A nanobody against a Leptospira host cell attachment protein

The starting design is a 126-residue nanobody that sits with all three CDR loops and part of its framework against a host cell attachment protein from Leptospira. All structures and outcomes here come from a prediction model rather than measurement, and real binding may differ.

Target, possibly one domain of the protein: MKNKWVVVANRSEAKIFEYKGSRKGLELLESIENPKGRMKNRELIPNSSGRGKRAKAQKIAFDTKSVQEPKRRVAESFASQISAVITQGRKSNRFLSLVLISEPRFLGMLLDKMDRKSQSMIFHKMGKDIITTNNREILSHLREILV

Starting design: EVQLLESGGGEVQPGGSLRLSCAASGFTFSDYLMSWYRQAPGKQREWVSTIIISGGTHYAESVKGRFTISRDNAKNTLYLQMSSLRAEDTAVYYCAAQNVFSTSSVAVESNSMDYWGQGTLVTVKP

Structure prediction before any mutation:
Amino acid sequence: MKNKWVVVANRSEAKIFEYKGSRKGLELLESIENPKGRMKNRELIPNSSGRGKRAKAQKIAFDTKSVQEPKRRVAESFASQISAVITQGRKSNRFLSLVLISEPRFLGMLLDKMDRKSQSMIFHKMGKDIITTNNREILSHLREILV
Amino acid sequence: EVQLLESGGGEVQPGGSLRLSCAASGFTFSDYLMSWYRQAPGKQREWVSTIIISGGTHYAESVKGRFTISRDNAKNTLYLQMSSLRAEDTAVYYCAAQNVFSTSSVAVESNSMDYWGQGTLVTVKP
């Protein structure tokens, strides 16, 4: 009854809460960041002068603009990481139902990476990017369902 | 064509019981989260109960301990057993379904249901 997880995410970060009831609200269990989810192509070459490129040899294989690491693949990798945390929580009996709140495009990616057993535990999903709001504001979006 | 057909409504005395049924067709019933909603005259529709695919049940505070949601996936049927009925339970009761596996069903608003039934009237009279 009380064992609900609330996962709030976008392509750059995720927070996993346990719902502790109306008095205690949400308890943060884990915060996961994905700095690459915000990155442009600036990450490839920190050295500008062209000298001493030996320290970045492993990056030279991906140094050119022709080597594409699409933003989509970075977001999908992060969605897989979040899905793995959800799967581990499910297998450890840490929750009985699941609420997913995420920016709509990323929510689709996350659902796509989740296995069907984890998806079968979804009580509610919401396409909103509210990762930066406080716990009380997150709860206000869920008041009809969690109270 | 998707259909959700509620039945089992009617008149009942306070303290009485009714069992509502919702026969589903046109979709893979076992892939759907199923819910009951109700709407009293002149009021907004309100959530009553949900059964998730893994079998967990959830209830609005006003009906906890009096109502029991269940489903039979072999018969494609959702049930609501209502007991200890009160005058304030008088409403049209609606069956609703949401596909939790589809990524295309993600909506900006919370609790968007993919399908709704036509409703069945429950009247609790003194």

Numbering is sequential along each chain, not by an antibody scheme. The binder's L33, W47, T50, I52 and H58 gather around target F123, while its I53 and S54 form backbone hydrogen bonds with target S120. CDR3 lies against target R116, Q119, I122, H124 and K125. Every change is made in the binder, on the best design so far.

The first variant changes H to M at position 58, where the CDR2 histidine rests on target F123. It is a far poorer predicted binder and is set aside. The model cannot place it reliably, so perhaps a flexible methionine is no substitute for a flat, polar ring.

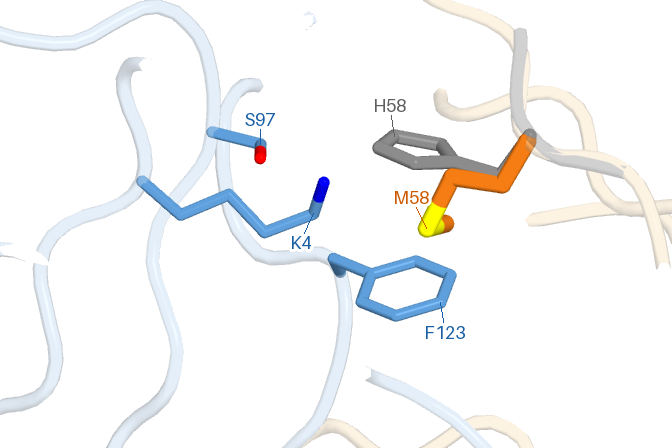
H to M at position 58, overlaid on the earlier pose, with the old side chain gray, the new one orange and target K4, S97 and F123 blue. Only one of the repeated predictions is pictured each time, with dashes for its possible hydrogen bonds; the text goes by what most predictions agree on, which may be fewer bonds.

S to L at position 54 replaces a CDR2 serine that touches target S120 and bonds to its backbone. Predicted binding is about the same, so serine stays. Leucine lies against S120 and M121 without that bond, while binder H58 gains hydrogen bonds to target K4 and S97. The gains may offset the loss.

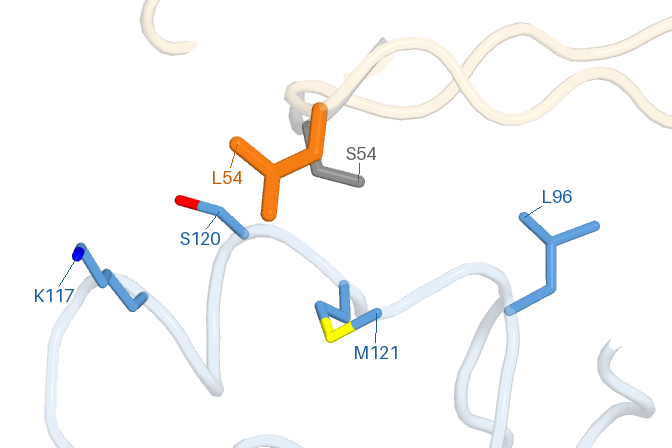
S to L at position 54, with target L96, K117, S120 and M121.

Two CDR3 changes come together: F to W at position 101, which leans on target R116 and Q119, and S to I at position 110, which has no stable contact. The pair is expected to hurt badly, and neither is kept. No dependable pose emerges. Tryptophan may be too bulky against the target helix, though the two effects are not separated here.

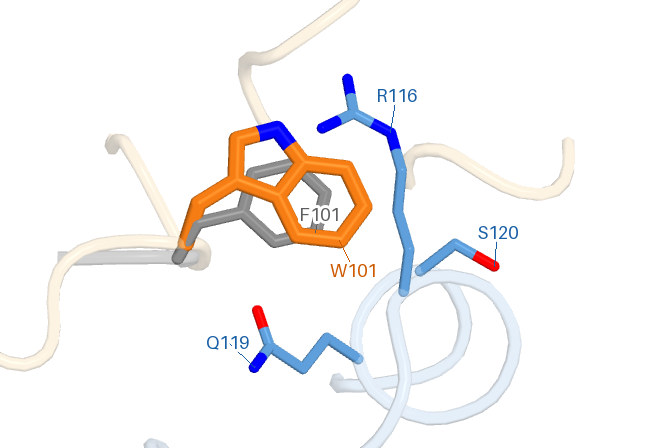
F to W at position 101, with target R116, Q119 and S120.

In CDR1, L to T at position 33 alters another side chain touching target F123. This variant comes out ahead in the prediction and becomes the best design so far. Threonine still meets F123 and adds a hydrogen bond to the backbone of target I122. Binder W47 also reaches target L146, and binder Q98 bonds to target H124. A small hydroxyl-bearing residue probably suits a spot where polar backbone lies beside the ring.

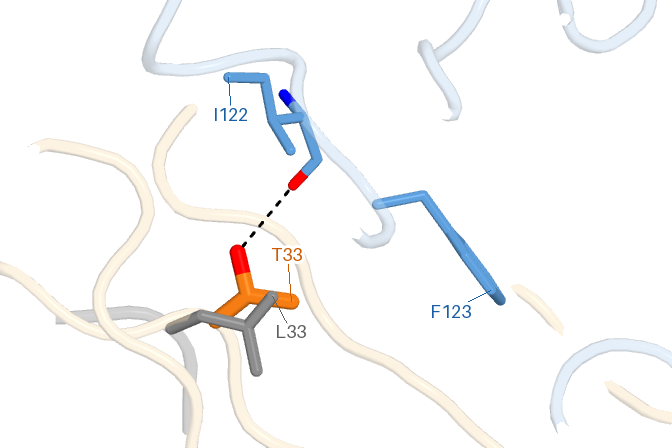
L to T at position 33, with target I122 and F123.

V to I at position 100 adds a carbon to the CDR3 residue resting on target I122. The change is predicted to weaken binding, so valine remains. Isoleucine still touches I122, but binder T33 no longer packs against target F123, suggesting that the extra bulk shifts the neighbouring fit.

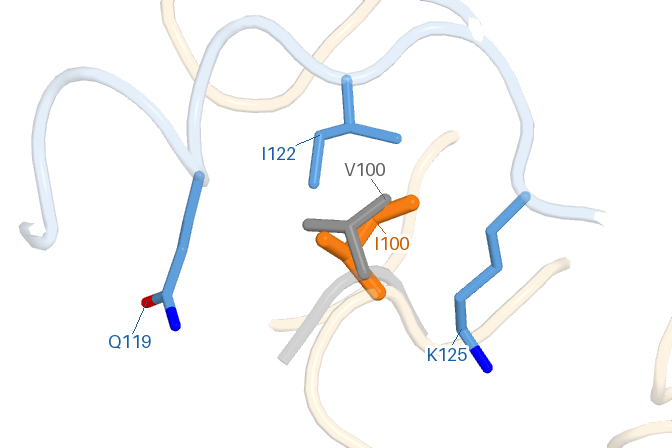
V to I at position 100, with target Q119, I122 and K125.

M to F at position 113 replaces a CDR3 methionine that only grazes target H124. The result is a better predicted binder, and the change is carried forward. Phenylalanine settles against H124, probably because a rigid ring offers the histidine a broader surface.

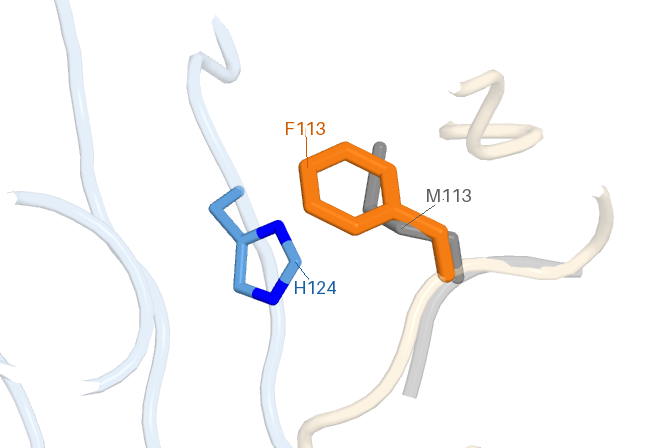
M to F at position 113, with target H124.

S to Y at position 110 enlarges a CDR3 serine that now brushes target K125, M126 and G127. The prediction hardly moves, and serine is retained. Tyrosine finds no lasting contact, so its ring appears to add nothing to the interface.

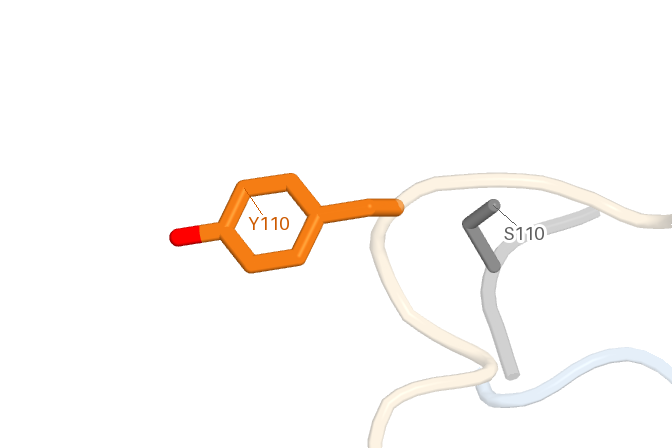
S to Y at position 110, with no target residue close enough to draw.

Next door, E to K at position 109 reverses the charge of a residue with no consistent target partner. The variant comes out roughly level in the prediction and is not adopted. Lysine is equally unengaged, which may be why the charge matters little.

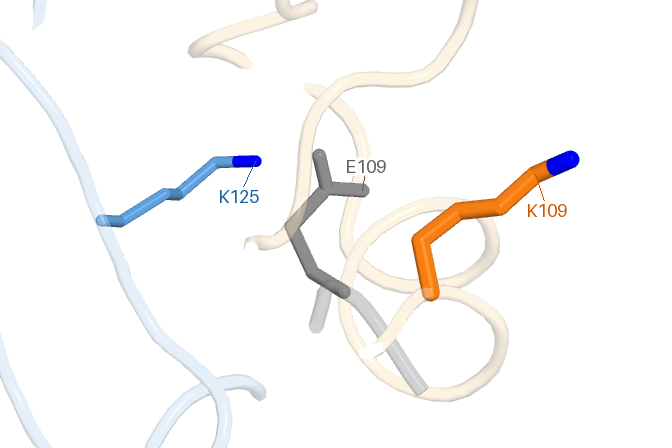
E to K at position 109, with target K125.

N to H at position 111 changes a CDR3 asparagine that by now lies against target M126 and K128. Expected binding is essentially unchanged, and asparagine stays. Histidine gives up those contacts and merely skims target H124, which suggests they contribute little.

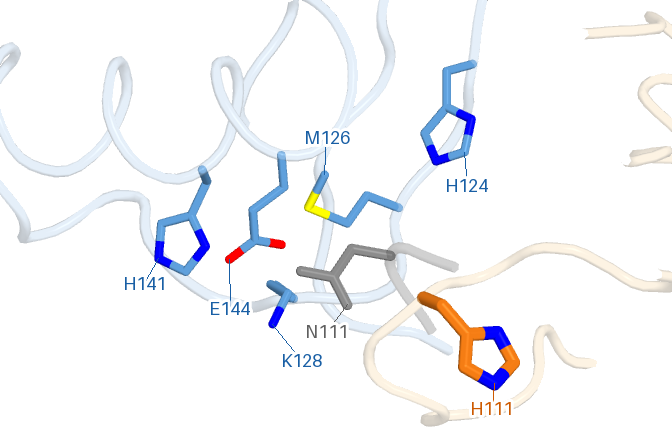
N to H at position 111, with target H124, M126, K128, H141 and E144.

In CDR2, I to F at position 52 puts an aromatic ring where isoleucine fits against target M121 and F123. This is predicted to weaken binding greatly and is dropped. With no trustworthy pose, the new contacts are unknown, but the ring may be too wide for the space.

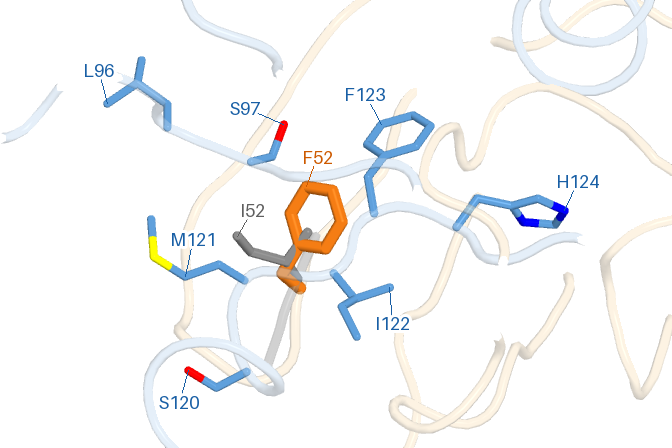
I to F at position 52, overlaid on the earlier pose, near target S97, M121 and F123.

I to H at position 52 tries a smaller, polar ring at the same contact with target M121 and F123. It falls far behind in the prediction, leaving isoleucine in place. Again the model settles on no clear pose. Together, the two variants suggest that this site needs a branched aliphatic shape, and that hydrophobicity alone is not enough.

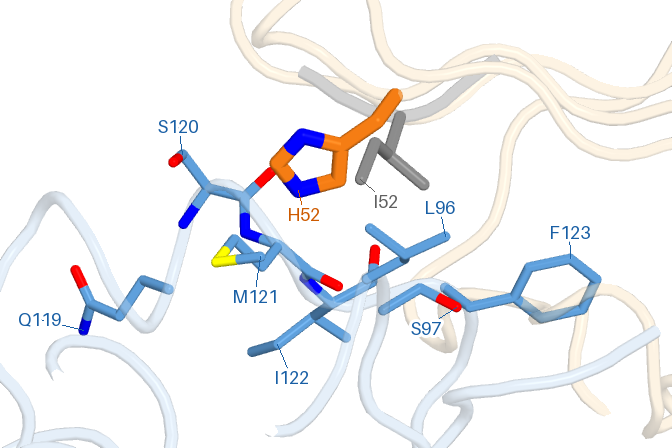
I to H at position 52, overlaid on the earlier pose, near target S97, M121 and F123.

Another variant combines I to V at position 53 with V to R at position 106. The CDR2 isoleucine touches target S120 and bonds to its backbone, while the CDR3 valine has no regular contact. The pair is expected to help, and both changes join the best design so far. V53 keeps the same interactions and R106 gains none, so the contacts do not explain the improvement, and neither change can be credited alone.

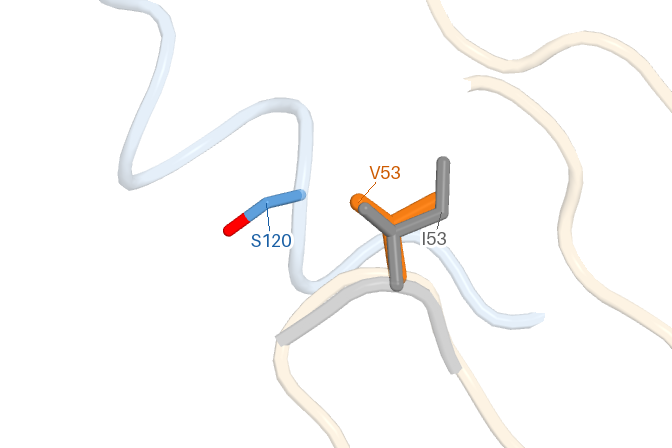
I to V at position 53, with target S120.

T to F at position 50 comes with S to T at position 54. In CDR2, the old threonine meets target F123, and the serine pairs with the backbone of target S120. This is a much poorer predicted binder, and both changes are discarded. F50 reaches target K4 and F123, but binder W47 and H58 lose F123, and neither V53 nor T54 bonds to S120. The large ring plausibly crowds out its neighbours, although T54 may share the blame.

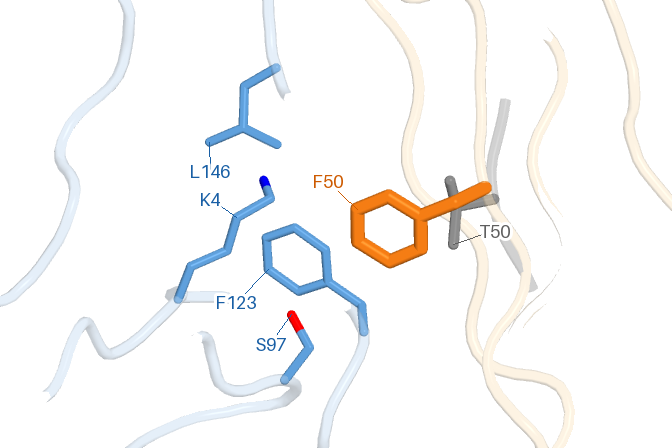
T to F at position 50, with target K4, S97, F123 and L146.

S to K at position 54 places a long, charged side chain at that same S120 contact. It makes little predicted difference, and serine is kept. Lysine preserves the backbone bond and also touches target M121. As with leucine, there seems to be room for a longer residue but little reward.

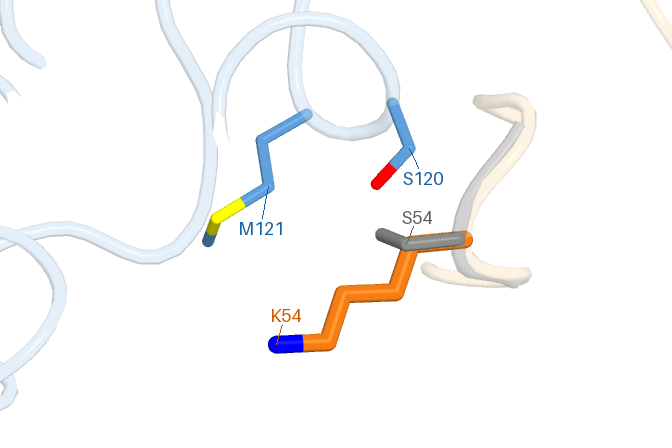
S to K at position 54, with target S120 and M121.

V to L at position 53 lengthens the adjacent residue, which also touches and bonds to target S120. The change is expected to hurt and is not taken up. Leucine keeps both interactions, but binder H58 loses its packing against target K4 and its hydrogen bond to target S97. Valine and isoleucine both branch next to the backbone, which may hold CDR2 in a more suitable shape.

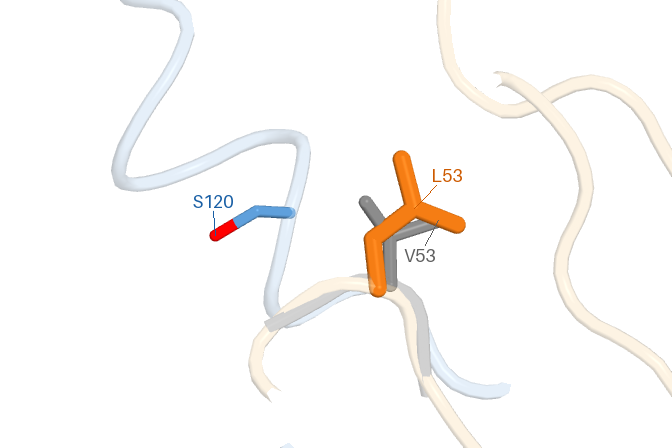
V to L at position 53, with target S120.

E to R at position 109 replaces a glutamate that now lightly touches target P104 and G127. Predicted binding stays about where it was, so glutamate remains. Arginine rests on P104 while binder Q98 loses its packing against target K125, possibly an even trade.

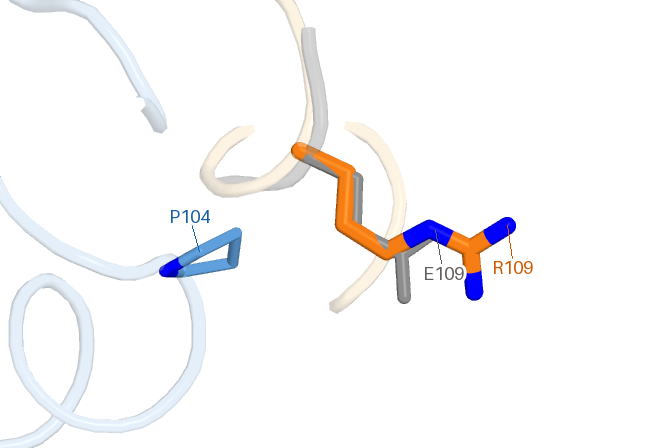
E to R at position 109, with target P104.

The best design overall carries L to T at position 33, I to V at position 53, V to R at position 106 and M to F at position 113. It is a far better predicted binder than the start, and its interface is modelled with confidence.

Final design: EVQLLESGGGEVQPGGSLRLSCAASGFTFSDYTMSWYRQAPGKQREWVSTIIVSGGTHYAESVKGRFTISRDNAKNTLYLQMSSLRAEDTAVYYCAAQNVFSTSSRAVESNSFDYWGQGTLVTVKP

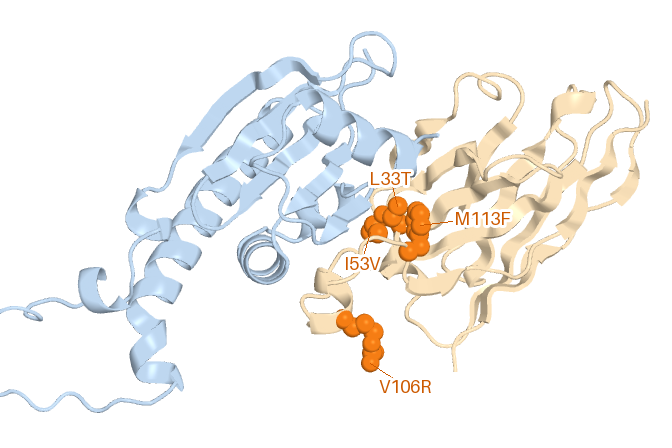
The whole final complex, with the target pale blue, the binder pale orange and side chains that differ from the start as orange spheres.

The predictions favor a binder that fits closely around target F123, using T33, W47, T50, I52 and H58. Position 33 does well with a small residue that can bond to the backbone of target I122, position 52 with a branched aliphatic one, and position 58 with a histidine that bonds to target K4 and S97. Binder positions 53 and 54 pair with the backbone of target S120, with valine preferred to leucine at 53. In CDR3, the favored arrangement has valine at 100 against target I122, Q98 and an aromatic residue at 113 against target H124, and, less certainly, phenylalanine at 101 against target R116 and Q119.

Single changes at binder positions 54, 109, 110 and 111 are tolerated but bring no predicted gain. The changes to avoid are rings at 52, methionine at 58, isoleucine at 100 and leucine at 53, and probably also phenylalanine at 50 and tryptophan at 101, each tried only alongside another change.